User: Which surface of the Citrobacter DUF6979 family protein does this helical minibinder cover?

Target: MGNYEKAALLAHRIIVDNHKDPTDAWADAIFALSDSPAVRNKVCPKVTFIALAESGFLQGVDSRASTRKVGILWKRAQEAAQYILLNPDATHDELCESLGYWDRQGSFKLIMTLSKYGVLQQPA

Starting binder: SEIDVDELFYDAVEVIEKKKHVAPLSEIAEDIFALAEKMFPDSLTTEEKEQLVVNTLLNWFDN

The two are predicted to dock like this:
């Protein structure tokens, strides 16, 4: 399990247990797991996690109105999560093919890990 | 200063994905610099915009 997958699971626990904002929870998690600036600053997995947390896709985490610009990374995170919820046994290749995007940034693996550990849910 | 680099990154990803197989990296960098110029016309120096472009490319391509 890679750093971004571990960070997502840890950040989820930080939100639920310590009531932190998703952005701050991600920062705490990734800084605890790696000293590498490249790992700490990777945008795609960070934005993917925050998008899911703020959109109600994470168990025990309330959705919130985002003041952030809705961009392509945000949209892809939601589409991937919806697909995985309907197809929990989908492989990474099946997810990429279905969405028409071949993710190499670690974002889809992060979402698949959240699903595997029972964190991913359908928004209310 | 809190510059929202995520916003630039969103637009930059679209440039990168469109051109990565058909254009040299220098052309992609110039396009991202143009995005930074539009997004931060008065809030960043030329050097800061150049560094933002480099950081964006490293973020996307560094695995």
């Amino acid at each position: 399990m890679g750093n971004y997958e571990k960070a997502a699971l840890l950040a989820h626990r930080i939100i639920v247990d310590n009531h932190k904002d998703p952005t701050d929870a991600w920062a705490d998690a990734i800084f605890a797991l790696s000293d590498s600036p490249a790992v700490r600053n990777k945008v795609c997995p960070k934005v993917t996690f925050i998008a899911l947390a703020e959109s109600g896709f994470l168990q025990g985490v309330d959705s919130r109105a985002s003041t952030r610009k809705v961009g392509i990374l945000w949209k892809r995170a939601q589409e991937a999560a919806q697909y995985i919820l309907l197809n929990p046994d989908a492989t990474h290749d099946e997810l990429c093919e279905s969405l028409g995007y071949w993710d190499r940034q670690g974002s889809f693996k992060l979402i698949m890990t959240l699903s595997k550990y029972g964190v991913l849910q359908q928004p209310a | 200063s809190e510059i929202d680099v995520d916003e630039l990154f969103y637009d930059a990803v679209e440039v990168i994905e469109k051109k990565k197989h058909v254009a040299p990296l220098s052309e992609i960098a110039e396009d991202i610099f143009a995005l930074a110029e539009k997004m931060f016309p008065d809030s960043l120096t030329t050097e800061e915009k150049e560094q933002l472009v480099v950081n964006t490319l490293l973020n996307w391509f560094d695995n």

Reply: It covers the target's stretches from Asn41 to Val47 and Thr67 to Arg76, along with Tyr101, Arg104 and Gln105. Helices and loops there mix basic and hydrophobic side chains. Every structure and outcome discussed here is computed, and none is measured.

User: What does design 1, F9Y+Y10E, do to the binder's first helix?

Reply: The starting binder has no reliable placement, so Phe9 and Tyr10 have no known partners. With both mutations, predicted affinity increases greatly, and this becomes the baseline. Tyr9 rests on target Val43, Cys44 and Leu73. Glu10 lies against target Gly71 and Leu73 and hydrogen-bonds to the backbone of Ile72, Leu73 and Trp74. Its carboxylate probably caps exposed amides at the start of a helix, though either mutation could contribute.

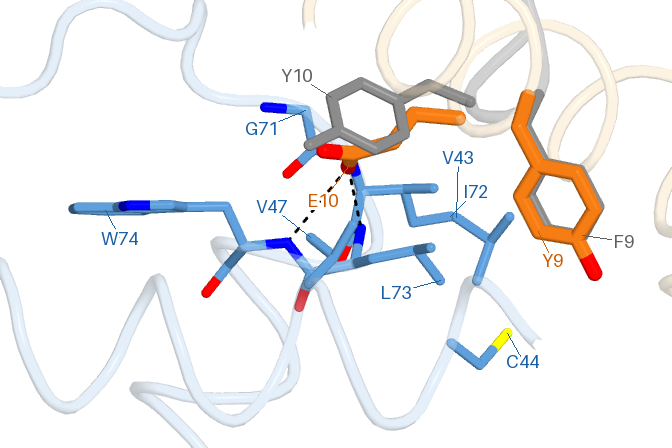
Y10E and F9Y near target Val43, Leu73 and Trp74, with old side chains gray, new ones orange and target residues blue. Here and below, any dashes link polar atoms that lie close in one sampled model; the discussion ignores those that don't recur across predictions.

User: What about design 2, E10L+E17Y?

Reply: Glu10 holds that backbone, while Glu17, farther along the helix, forms a salt bridge with target Arg76 and touches Tyr101. The design is predicted to bind far worse, with no dependable pose. Leucine cannot accept hydrogen bonds and tyrosine lacks the charge, so either loss could explain it.

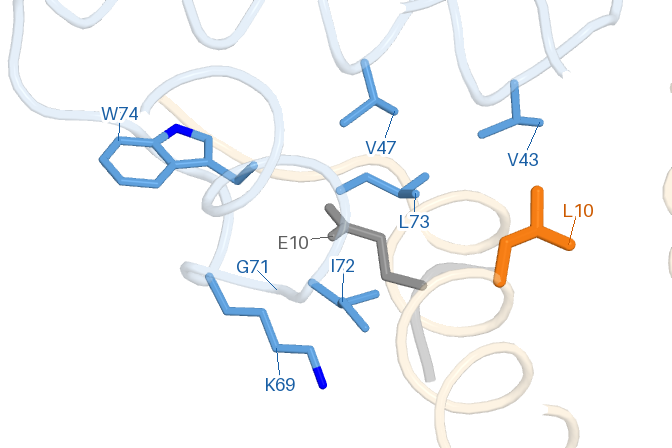
E10L overlaid on the baseline pose, near target Ile72, Leu73 and Trp74.

User: Design 3 is D6S+E17I. What is at stake?

Reply: Binder Asp6 sits against target Val43 and Val47 and pairs with Lys46 and Arg68, while Glu17 pairs with Arg76. Predicted binding is sharply reduced, and the placement becomes uncertain. Removing two acids from this basic surface is the likely cause.

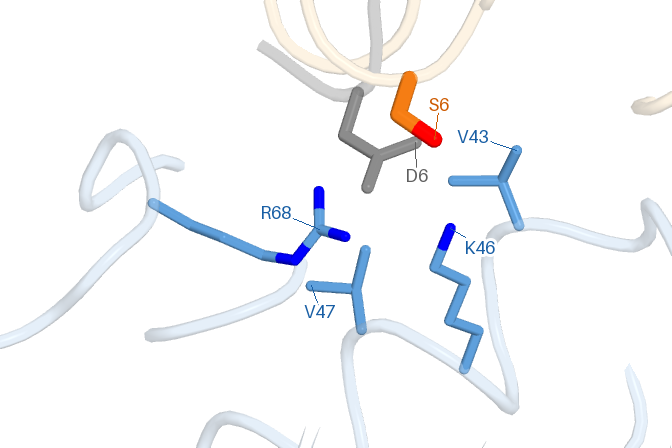
D6S beside target Val43, Lys46, Val47 and Arg68.

User: How does design 4, L44K+N59D, fare?

Reply: Binder Leu44, in a loop, has no lasting target contact. Asn59, in the third helix, touches target Lys42 and Val43 and hydrogen-bonds to Asn41, Lys42 and Val43. This design is expected to be a stronger binder and becomes the baseline. Asp59 keeps only the Lys42 contacts, and the binder's Lys44 has no steady partner. Negative charge near the target's lysine may help, but the contacts alone don't explain the gain.

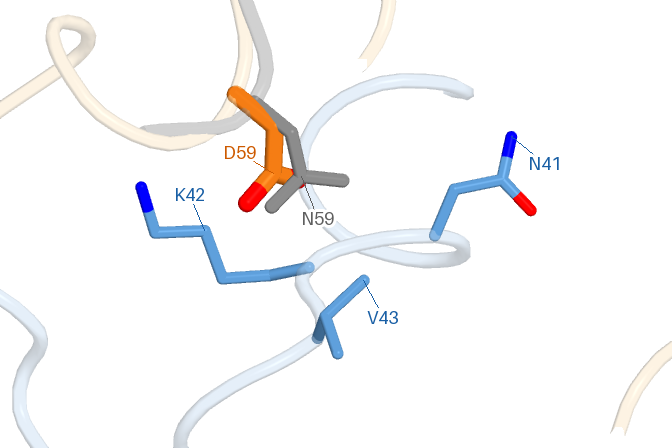
N59D beside target Asn41, Lys42 and Val43.

User: And design 5, I3W+N63L?

Reply: Ile3, in the first helix, leans on target Arg68. The binder's terminal Asn63 touches target Arg104 and hydrogen-bonds to Gln105. Predicted affinity decreases greatly. Trp3 reaches target Thr23 as well as Arg68, but Leu63 loses its hold, and binder Glu7 loses a backbone bond to target Lys69. The bulky ring may shift the helix, or the polar terminus may be missed.

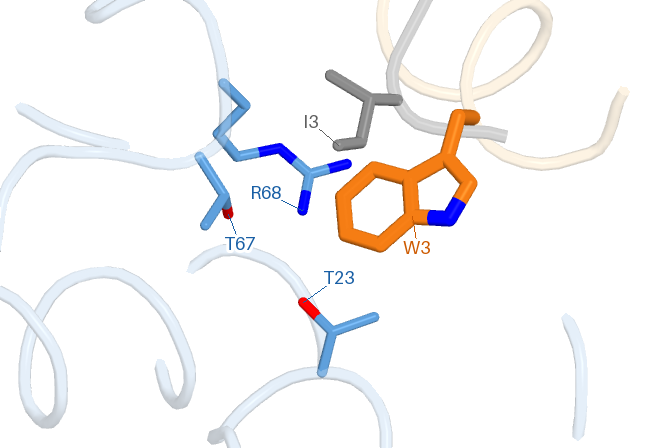
I3W near target Thr23, Thr67 and Arg68.

User: What happens in design 6, I3V+E14K?

Reply: Ile3 contacts target Arg68, and Glu14, on the same helix, contacts Ile72. The result is expected to be a much weaker binder. Both replacements keep those contacts, although binder Trp60 leaves target Cys44. Reversing a charge near a basic surface is a plausible cause, but Val3 cannot be excluded.

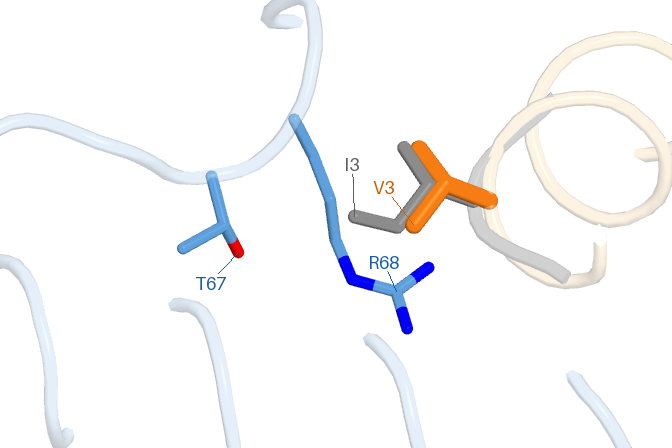
I3V beside target Thr67 and Arg68.

User: What of design 7, E17Y+D59E?

Reply: Glu17 pairs with target Arg76, and Asp59 lies against Lys42. Predicted binding is greatly reduced, leaving no trustworthy pose. Tyr17 again gives up the salt bridge, and the longer Glu59 may also fit poorly.

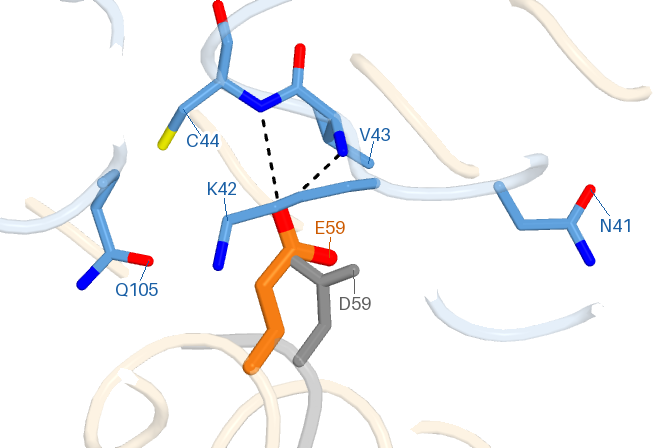
D59E near target Asn41, Lys42 and Val43.

User: Design 8 makes E7D+E14V in the first helix. What follows?

Reply: Glu7 touches target Lys69 and hydrogen-bonds to its backbone, while Glu14 touches Ile72. The design is predicted to bind better and is the new baseline. Asp7 keeps the bond and adds contact with target Arg68, Val14 stays on Ile72, and binder Asp11 now meets Lys69. A shorter acid may draw that loop closer, and valine plausibly suits a hydrophobic neighbor.

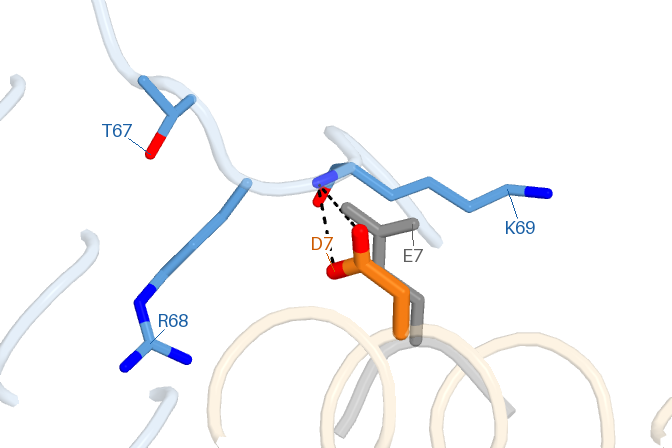
E7D beside target Thr67, Arg68 and Lys69.

User: What about design 9, D11P+E17L?

Reply: Asp11 and Glu17 form salt bridges with target Lys69 and Arg76, respectively. Predicted affinity decreases steeply, and the binder has no settled position. Both charges are gone, and proline probably distorts the helix too.

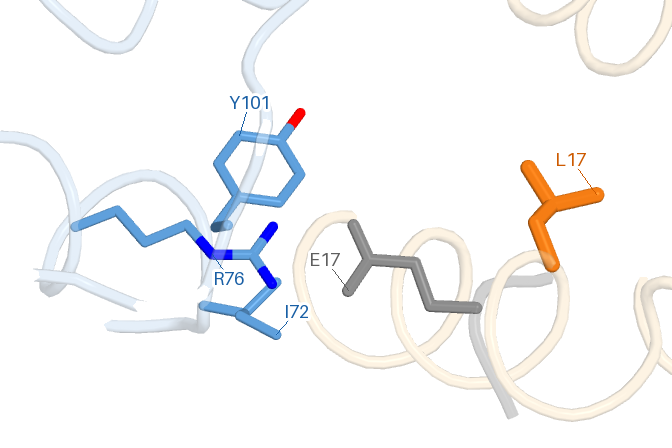
E17L overlaid on the baseline pose, near target Ile72, Arg76 and Tyr101.

User: And design 10, E10K+E17F?

Reply: Glu10 grips the target backbone from Ile72 to Trp74, and Glu17 pairs with Arg76. This is expected to be a far weaker binder, with no reliable pose. Lysine cannot accept bonds from backbone amides, and phenylalanine cannot form a salt bridge, so both are suspects.

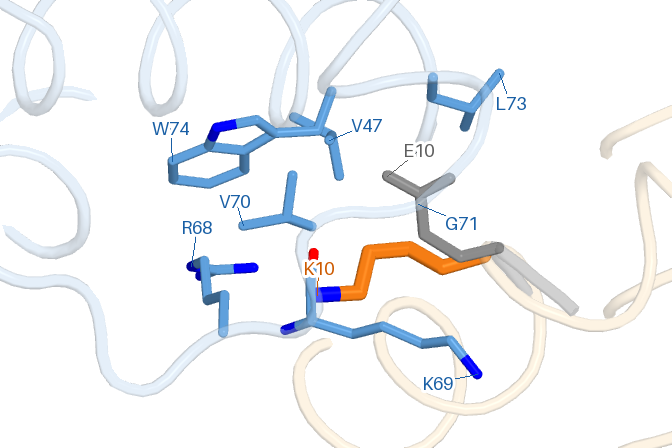
E10K overlaid on the baseline pose, near target Lys69, Leu73 and Trp74.

User: How does design 11, E10D+W60Y, compare?

Reply: Glu10 has that same grip. Trp60, in the third helix, touches target Cys44 and Gln105, with a backbone bond to the latter. Predicted binding is improved, so both mutations carry forward. Asp10 loses the bond to target Trp74 but keeps those to Ile72 and Leu73 and now nestles against Lys69 and Ile72 too. Tyr60 retains only the backbone bond. Binder Glu2 gains a salt bridge with target Arg68, and Ile3 reaches Thr67. The helix may seat more snugly, though some contacts disappear and neither mutation is tested alone.

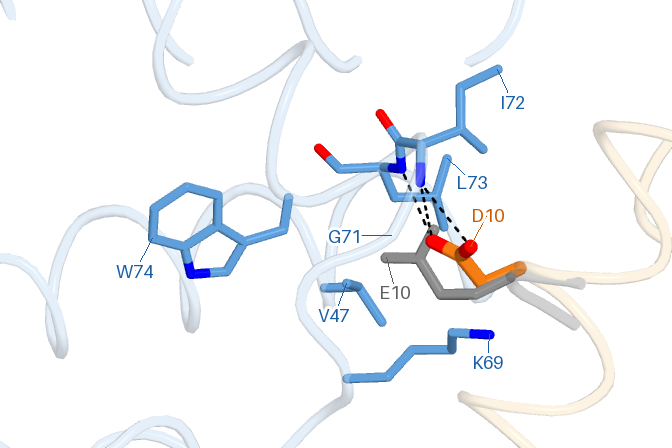
E10D near target Lys69, Gly71, Ile72 and Leu73.

User: What does design 12, D6A+D59E, do?

Reply: Asp6 bridges target Lys46 and Arg68 beside Val43 and Val47. Asp59 by now has a salt bridge with target Lys42 and a bond to the Val43 backbone. The design is predicted to bind much worse. Ala6 only grazes the site, and Glu59 gains a bond to the target's Cys44 backbone but loses its salt bridge. Binder Glu2, Ile3 and Asp7 also lose contacts, suggesting that the first helix loosens.

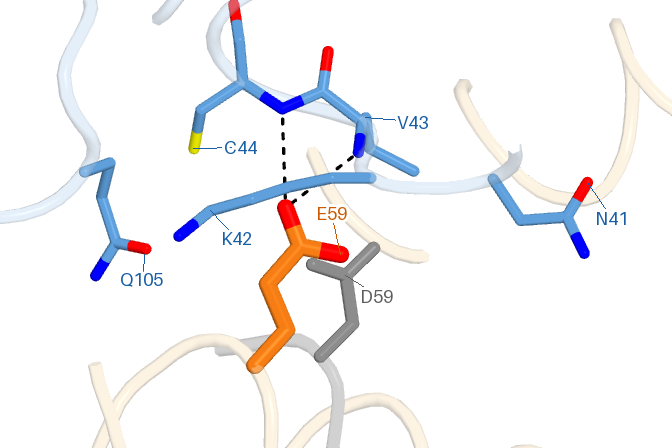
D59E near target Lys42, Val43, Cys44 and Gln105.

User: Design 13, E2P+N63E, alters both ends. With what effect?

Reply: Glu2 pairs with target Lys46 and Arg68, and Asn63 touches Arg104. Predicted binding is essentially unchanged, and the baseline stays. Pro2 has no steady contact, while Glu63 adds a salt bridge with Arg104. The effects may cancel, or both ends may matter little.

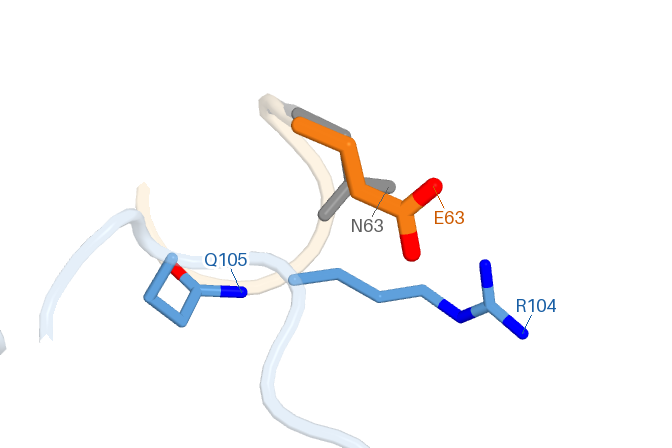
N63E beside target Arg104 and Gln105.

User: And design 14, E2T+V13W?

Reply: Glu2 has those salt bridges, and Val13, midway along the first helix, rests on target Ile72. Predicted affinity decreases sharply, and no pose is convincing. Since design 13 tolerates losing Glu2, crowding by Trp13 seems the likelier cause.

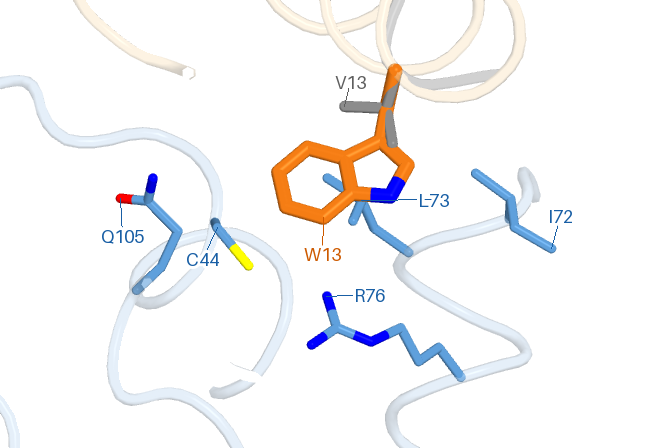
V13W near target Ile72, Leu73 and Arg76.

User: What happens with design 15, D6E+D59Q?

Reply: Asp6 sits among target Val43, Lys46, Val47 and Arg68, and Asp59 pairs with Lys42. Predicted binding is reduced by a wide margin. Glu6 keeps its salt bridges but leaves Val47, while Gln59 makes hydrogen bonds but no salt bridge. Binder Glu2, Ile3 and Asp7 again lose contacts. Extra length at either position, or the lost charge, may be responsible.

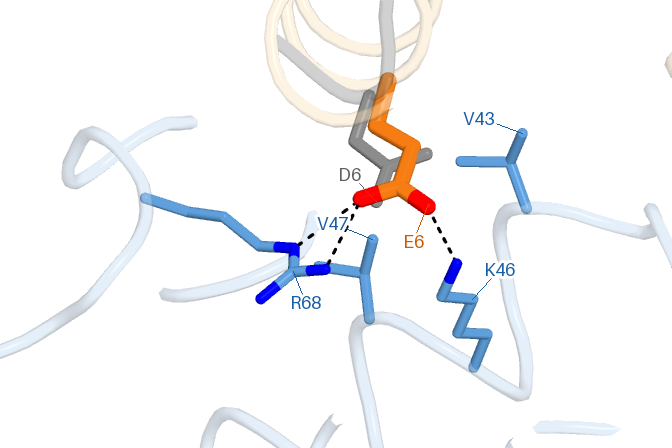
D6E beside target Val43, Lys46, Val47 and Arg68.

User: What about design 16, V14L+E17N?

Reply: Val14 touches target Ile72, and Glu17 contacts Arg76 and Tyr101. The design is predicted to bind far worse and lacks a clear placement. Asparagine is polar but shorter and neutral, so it probably cannot replace the salt bridge. Leu14 may contribute too.

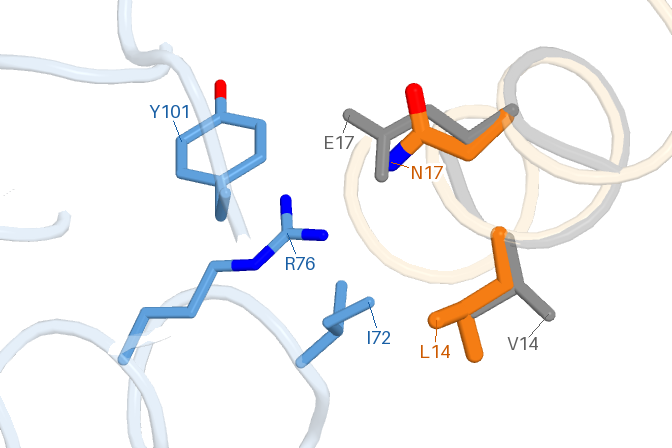
E17N and V14L overlaid on the baseline pose, near target Ile72, Arg76 and Tyr101.

User: And design 17, Y9K+D10R?

Reply: Tyr9 covers target Val43 and Leu73, and Asp10 bonds to the backbone of Ile72 and Leu73. A much weaker binder is expected, with no dependable pose. Losing the ring and the acid while adding positive charge probably conflicts with this surface.

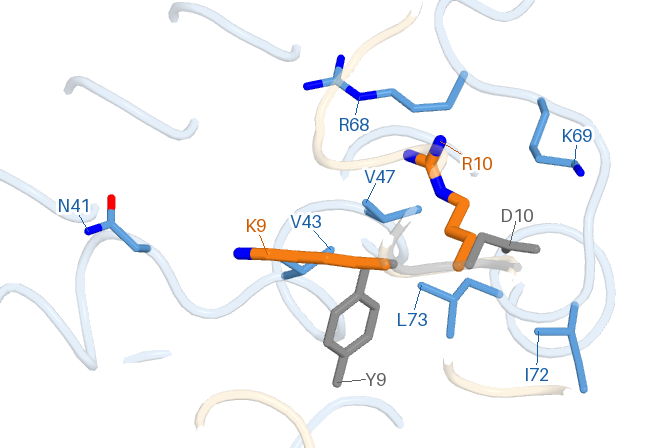
D10R and Y9K overlaid on the baseline pose, near target Val43, Arg68, Ile72 and Leu73.

User: Which design is best overall?

Reply: Design 11, which differs from the start by E7D+F9Y+Y10D+E14V+L44K+N59D+W60Y. It is predicted to bind far better than the starting binder, with a confidently modelled interface.

Final binder: SEIDVDDLYDDAVVVIEKKKHVAPLSEIAEDIFALAEKMFPDSKTTEEKEQLVVNTLLDYFDN

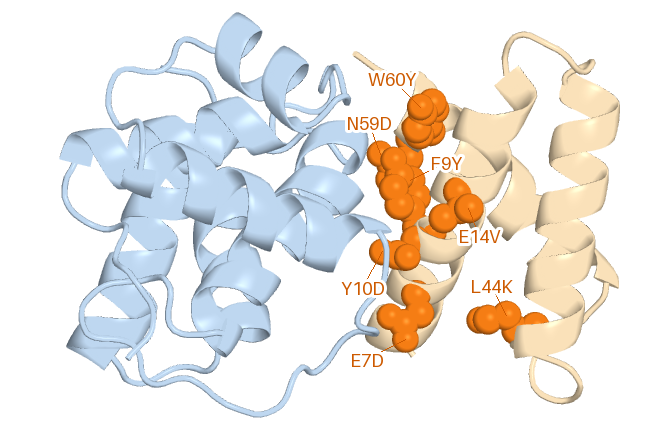
The final complex, with the target pale blue, the binder pale orange and side chains that differ from the start as orange spheres.

User: What does this target want from a binder?

Reply: The predictions favor an acidic first helix with a compact hydrophobic patch. Binder position 10 suits a carboxylate facing the target's Ile72 and Leu73 backbone, with aspartate in the best design. Binder Asp6 pairs with target Lys46 and Arg68, Asp7 and Asp11 engage Lys69, and Glu17 pairs with Arg76. Binder Tyr9 covers target Val43 and Leu73, while the small Val13 and Val14 meet Ile72. From the third helix, Asp59 holds target Lys42.

The predictions disfavor replacing the acids at binder positions 6, 10 and 17 with neutral residues, adding positive charge at 9, 10 or 14, lengthening Asp6 or Asp59, and placing tryptophan at 3 or 13 or proline at 11. Positions 2 and 63 appear more flexible. Because mutations always come in pairs, each single-position preference remains an inference.